User: What is the target, and where does the antibody sit on it?

Model: It is an Mth938-like domain-containing protein from unclassified Gammaproteobacteria, possibly just one domain of it. The site is mostly helical, with flanking loops.

User: Here is the target: MELTLQSIKSALFIKNYEDHSLYIGDKIYSGNILITNVVEKWNYNDKDSLDISHFKGVVSYEPEIIIYGTGMNLNIPESNIIYDIQKQGIGFEFMITESACKTFNLLVSENRKVAAVLVL

And the starting Fv: VH: EVKLHQSGAELVNPGASVKISCKAPGYTFRNGAVEWVKQRPGHGLEWIGEIFQANGQTNYNEKFKDKATFTADTSSNTAYMQLSSLTSDDSAVYYCAKIYDRYWGQGTTVTVSS VL: DIELTQSPSSMYASLGERVTITCKASQDIKESLNWFQQKPGKSPKTLIYHADLLRDGVPSRFSGSGSGQDYSLIISSLEFEDMGIYYCLQHKSISGTFGGGTKLELK

Backbone model:
Amino acid sequence: MELTLQSIKSALFIKNYEDHSLYIGDKIYSGNILITNVVEKWNYNDKDSLDISHFKGVVSYEPEIIIYGTGMNLNIPESNIIYDIQKQGIGFEFMITESACKTFNLLVSENRKVAAVLVL
Amino acid sequence: EVKLHQSGAELVNPGASVKISCKAPGYTFRNGAVEWVKQRPGHGLEWIGEIFQANGQTNYNEKFKDKATFTADTSSNTAYMQLSSLTSDDSAVYYCAKIYDRYWGQGTTVTVSS
Amino acid sequence: DIELTQSPSSMYASLGERVTITCKASQDIKESLNWFQQKPGKSPKTLIYHADLLRDGVPSRFSGSGSGQDYSLIISSLEFEDMGIYYCLQHKSISGTFGGGTKLELK
């Protein structure tokens, strides 16, 4: 279990975020991403209005908390999104993506069940 | 599977009040909202409102704003709904629920005598 | 308030039949819709949340679909235990609203 837990932490550890690229494990990601126990494309185009349907992938994971990285600039989500997620018993925090990466790494290192949706 | 446990059936006079309890597992109680639902015989379901036990925030269906009052006690993992000024229209089965956790109470029957 | 109109209000169906129950909202509810089953004398049971996400322990013959104002609950092959009343609930607004229900009875 200990070796498996360290392997999971290493596979999800965000090594760097720069120039719209995210470095996780041995891979480099461009474009918006969703992180649960795996890393995958986030089906949200940041030209569109954000709504609750964009969070289905992280909501169905049933994390303790969702970290929303808003990109290079802070973008405050509408209160109905926050309300709907919190009503389900899931924590929700939003911040610029650089800060979201640091917060995600910290929570994973504390063995918290955390999910992230990141605008790169 | 762990379910919400509600207080027992109530037979009450018109004009009285009743307080229904809803006990939940500890960590499940703390996260999210406890929701309250009314069902009269032969009728559908009506959403009464909710309470977020973490901060005590409440939201009420406007129809029930003067009828129902929600409270919560985090130390006992219990949510409460008080119904006031009871009339025959208040005779119903009342449920508490944490809908997204699929936890529903067994229901509490309130009967307002004539 | 956001109104939900369920159709049909009641129906008869045979074992093994594909059943579709619809829920129409008076406005776009952004897939903030839940489906419940209630058997006689029992509490409601959550089947579907967020329009198409299946709750743990719900048989795979149940599915949900829809967007905007138009949503459906589908039972791919009806079983005897599926008899009961089905409700939709929107939570797009703070004040949630149930549909009127659909009573499903064996032929």

How do they meet?

Model: Numbering runs sequentially along each chain, and binder residues carry VH or VL. The site spans target Asp51 to Glu64 and Asn80 to Gly89. VH Glu35 and Glu50 form salt bridges with target Lys87, while VL Glu31 and Asp52 pair with target Lys56. All structures and binding effects here are computed, not measured.

User: The starting design is the reference. What does VH p.Asn59Trp do in CDR-H2?

Model: It brings a large predicted loss and is dropped. VH Asn59 only grazes target Tyr83, and with tryptophan the complex cannot be modelled reliably. The bulky ring may not fit there.

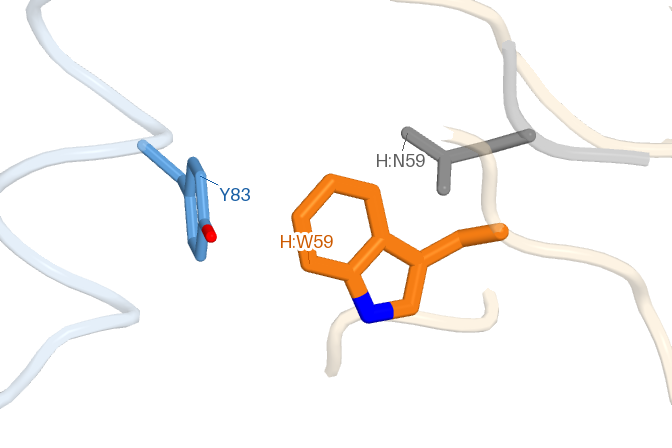
VH p.Asn59Trp beside target Tyr83, with the old side chain gray, the new one orange and target residues blue. Each close-up shows one of several predicted models, with close polar atoms joined by dashes; the text goes by what most predictions agree on, which may be fewer bonds.

User: And VH p.Ile99Asn, in CDR-H3?

Model: Predicted affinity rises, making this the new reference. Isoleucine has no lasting contact, whereas asparagine packs against target Gln88 and hydrogen-bonds to its backbone, so a polar amide seems to suit this spot. VH Phe52 also reaches target Gln86, and VH Arg102 takes over from VL Arg55 in pairing with target Glu62.

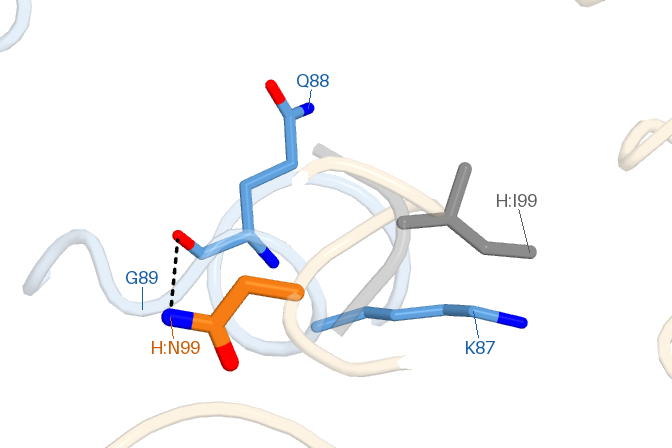
VH p.Ile99Asn with target Lys87, Gln88 and Gly89.

User: What about VH p.Glu50Asp + p.Phe52Gly, in CDR-H2?

Model: The pair is predicted to be harmless, but the reference stays. The shorter aspartate gives up a hydrogen bond to target Tyr83 and a salt bridge to Lys87. Glycine loses the ring's packing on Tyr83, Gln86 and Lys87, and the VH Glu35 salt bridge goes too. The contacts do not explain why this costs so little.

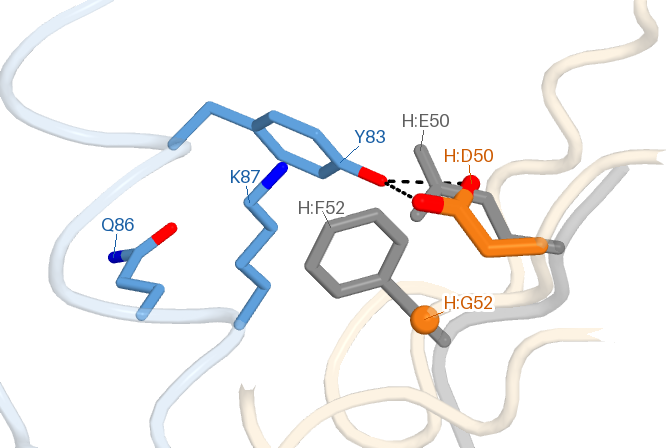
VH p.Glu50Asp + p.Phe52Gly with target Tyr83, Gln86 and Lys87.

User: How does VH p.Asn31Leu + p.Asn99Val + p.Arg102Met fare?

Model: It is strongly disfavored by the calculation and is discarded. In the reference, these residues contact target Gly89, Gln88 and Glu62, respectively. Hydrophobic replacements cannot supply the side-chain hydrogen bond or salt bridge, a plausible cause, but no dependable binding geometry emerges and no single mutation can be blamed.

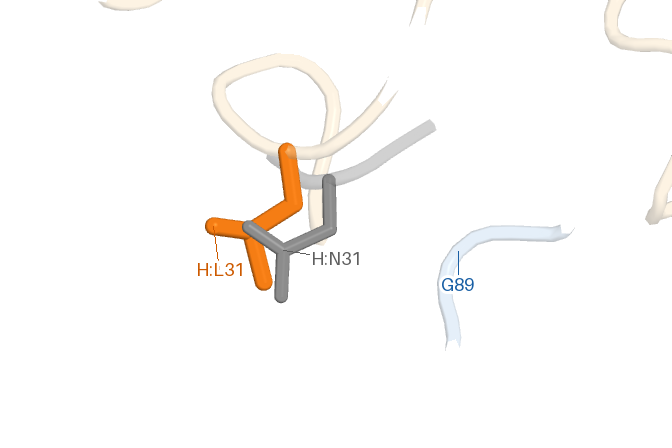
VH p.Asn31Leu beside target Gly89.

User: What happens with VL p.Tyr49Thr, in the framework?

Model: The modelled interface deteriorates, so tyrosine stays. Its ring brushes target Val59, Ser60, Glu62 and Gln88, while threonine keeps none of these contacts. VL His50 and His91 also trade their hydrogen bonds with target Gln88 and Lys87 for bonds with Asp84.

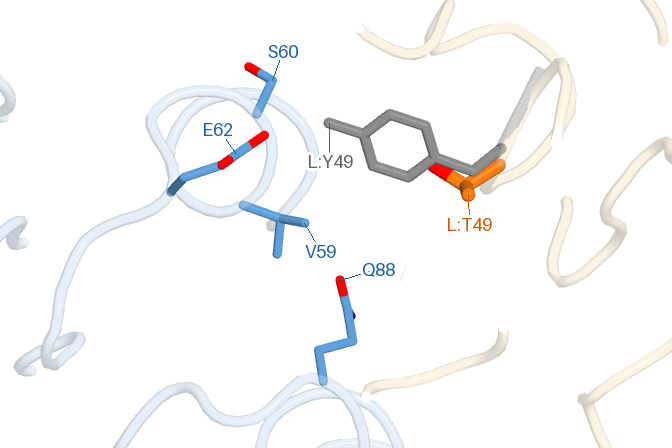
VL p.Tyr49Thr with target Val59, Ser60, Glu62 and Gln88.

User: And VL p.Tyr49Ser?

Model: This is also a predicted loss, and is not kept. Serine falls short of the target, and both histidines switch partners in the same way. Together, the two trials suggest that the large ring helps position the neighboring loops despite its light contacts.

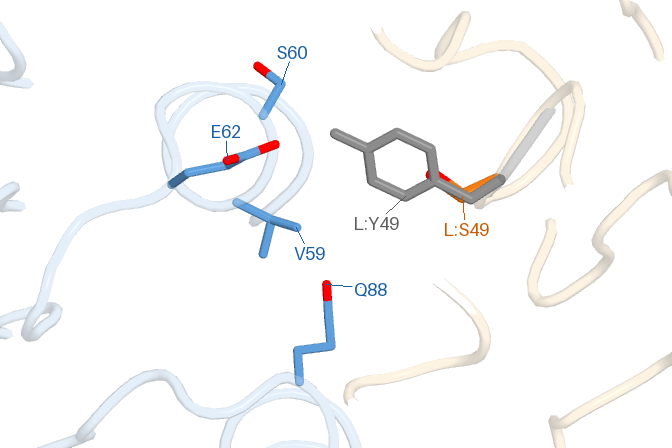
VL p.Tyr49Ser with target Val59, Ser60, Glu62 and Gln88.

User: What does VL p.Leu53Ile + p.Asp56Asn do in CDR-L2?

Model: Predicted affinity falls, leaving the reference unchanged. Isoleucine packs on target Lys56 and Ser60 as leucine does, and asparagine removes a negative charge near target Glu62, which would ordinarily help. These contacts leave the loss unexplained.

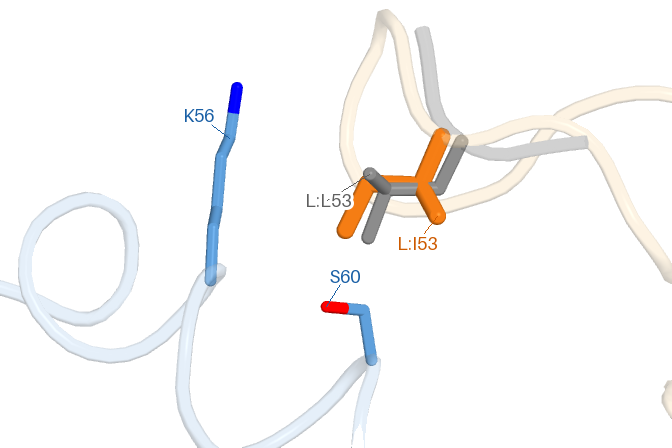
VL p.Leu53Ile with target Lys56 and Ser60.

User: How about VH p.Tyr100Phe + VL p.His91Arg, in the two CDR3 loops?

Model: The combination is predicted to be harmful and is set aside. Phenylalanine keeps tyrosine's packing on target Gln88 but loses Lys87. Arginine replaces histidine's hydrogen bond to Lys87 with a nearby positive charge. Repulsion is a likely contributor, though the trial does not separate the mutations.

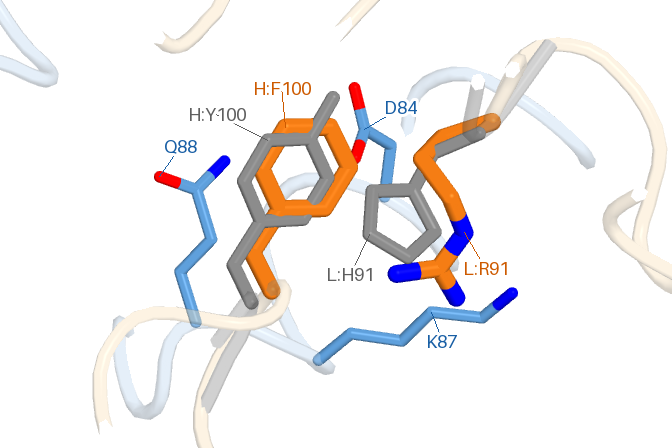
VH p.Tyr100Phe + VL p.His91Arg with target Asp84, Lys87 and Gln88.

User: What comes of VH p.Asn31Lys + VL p.Lys92Leu + VL p.Ile94Pro?

Model: A predicted gain, and all three enter the reference. VH Lys31 packs on target Gly89 as asparagine does. VL Leu92 lightly meets target Ile52 and Asp84, where lysine has no stable contact, while VL Pro94 gives up isoleucine's packing on Tyr83. Proline might stiffen CDR-L3, but the contacts offer no clear explanation.

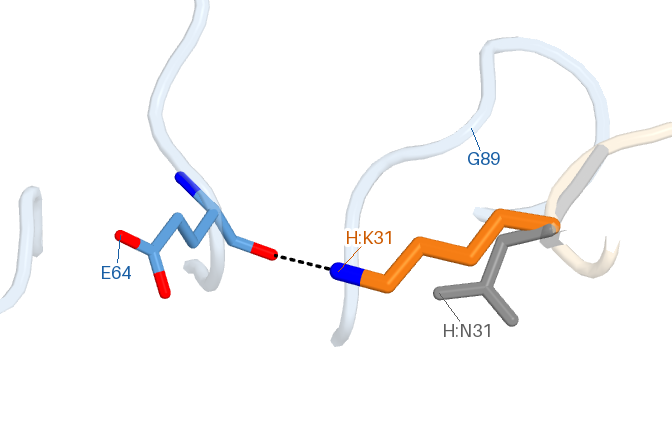
VH p.Asn31Lys with target Glu64 and Gly89.

User: And VH p.Tyr100Asn + VL p.His91Ser?

Model: Predicted affinity holds level, so the reference stands. Asparagine still packs on target Lys87 and Gln88, while serine only skims Tyr83 and Lys87, losing histidine's hydrogen bond. VH Asn99 bonds to the Gln88 backbone in this model, perhaps compensating. Tolerance of this small, neutral pair fits the idea that arginine's charge is unwelcome at VL 91.

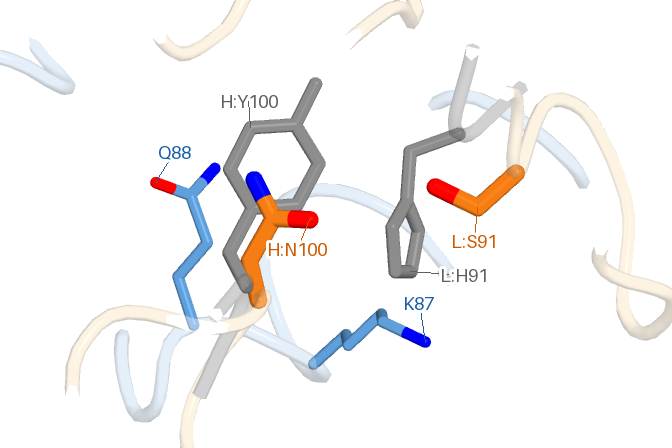
VH p.Tyr100Asn + VL p.His91Ser with target Lys87 and Gln88.

User: What is the effect of VL p.Asp52Gln, in CDR-L2?

Model: The calculation is essentially indifferent, and aspartate stays. Its salt bridge with target Lys56 becomes simple packing with glutamine. That bridge appears dispensable, possibly because VL Glu31 offers the lysine another acidic partner.

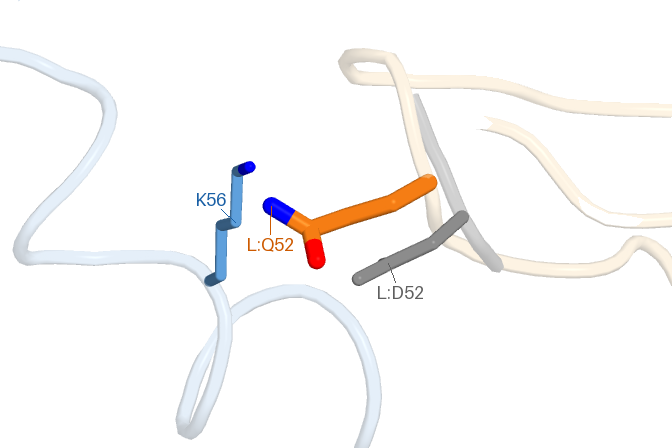
VL p.Asp52Gln beside target Lys56.

User: How does VH p.Arg102Lys + VL p.Ser93Gly turn out?

Model: The modelled interface improves, and both mutations join the reference. Lysine preserves the salt bridge with target Glu62. Glycine loses serine's packing on target Asn80, but keeps a backbone hydrogen bond to Asp84 and adds one to Lys87, while VH Glu50 loses its bridge to that lysine. Glycine's flexibility may let CDR-L3 settle against the helix, although neither mutation is tested alone.

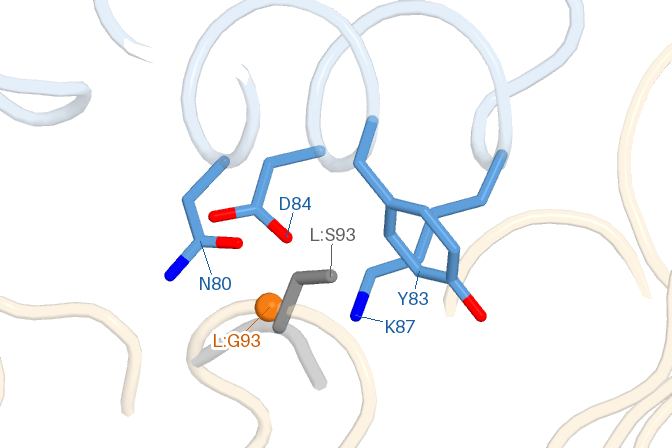
VL p.Ser93Gly with target Asn80, Tyr83, Asp84 and Lys87.

User: What about VH p.Lys31Tyr + VH p.Gly32Asp + VL p.Leu92Thr?

Model: Predicted affinity falls sharply, and none is adopted. In the reference, VH Gly32 lies lightly against target Gln86 through Gly89, with VH Lys31 on Gly89 and VL Leu92 near Ile52 and Asp84. Aspartate and tyrosine could crowd that close approach, but the variant has no trustworthy placement, so the cause remains uncertain.

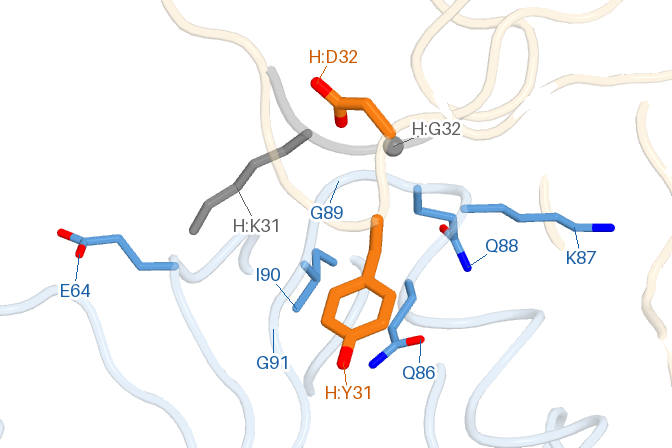
VH p.Lys31Tyr + p.Gly32Asp with target Glu64 and Gln86 through Gly91.

User: And VH p.Ala33Thr, in CDR-H1?

Model: There is no appreciable predicted change, so alanine remains. Both residues pack on target Lys87 and hydrogen-bond to it backbone to backbone, an interaction that needs no particular side chain.

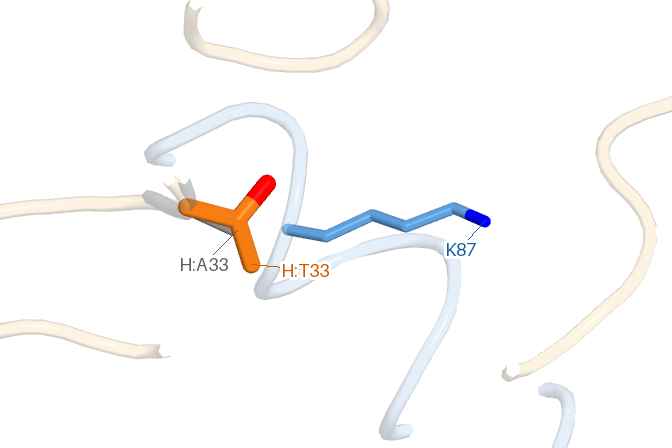
VH p.Ala33Thr beside target Lys87.

User: Which design is best overall?

Model: The one carrying VH p.Asn31Lys + p.Ile99Asn + p.Arg102Lys and VL p.Lys92Leu + p.Ser93Gly + p.Ile94Pro. It shows a large predicted gain over the start, with a confidently modelled interface in which VL Pro94 does pack on target Tyr83.

Its sequence is: VH: EVKLHQSGAELVNPGASVKISCKAPGYTFRKGAVEWVKQRPGHGLEWIGEIFQANGQTNYNEKFKDKATFTADTSSNTAYMQLSSLTSDDSAVYYCAKNYDKYWGQGTTVTVSS VL: DIELTQSPSSMYASLGERVTITCKASQDIKESLNWFQQKPGKSPKTLIYHADLLRDGVPSRFSGSGSGQDYSLIISSLEFEDMGIYYCLQHLGPSGTFGGGTKLELK

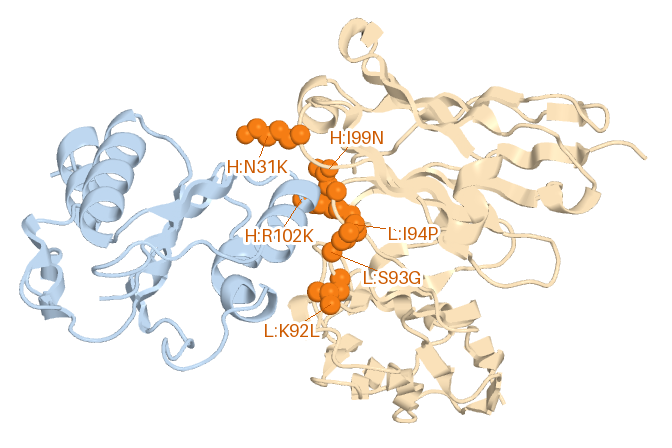
The final complex, with the target pale blue, the binder pale orange and side chains that differ from the start as orange spheres.

User: What does this target want from a binder?

Model: The predictions favor a close fit around target Lys87 and Gln88, with backbone hydrogen bonds from VH Ala33 and VL Gly93 and a polar amide at VH 99, the only gain traced to a single mutation. They also favor keeping tyrosine at VL 49. The best design meets target Glu62 with a positive side chain at VH 102, and Lys56 with acids at VL 31 and 52, though the latter can be neutral. VH Glu50 and Phe52 cover target Tyr83 but appear replaceable.

The calculation disfavors tryptophan at VH 59 and small polar residues at VL 49. With less certainty, since these come from combined mutations, it argues against positive charge at VL 91, added bulk at VH 32 and hydrophobic replacements at VH 99 and 102.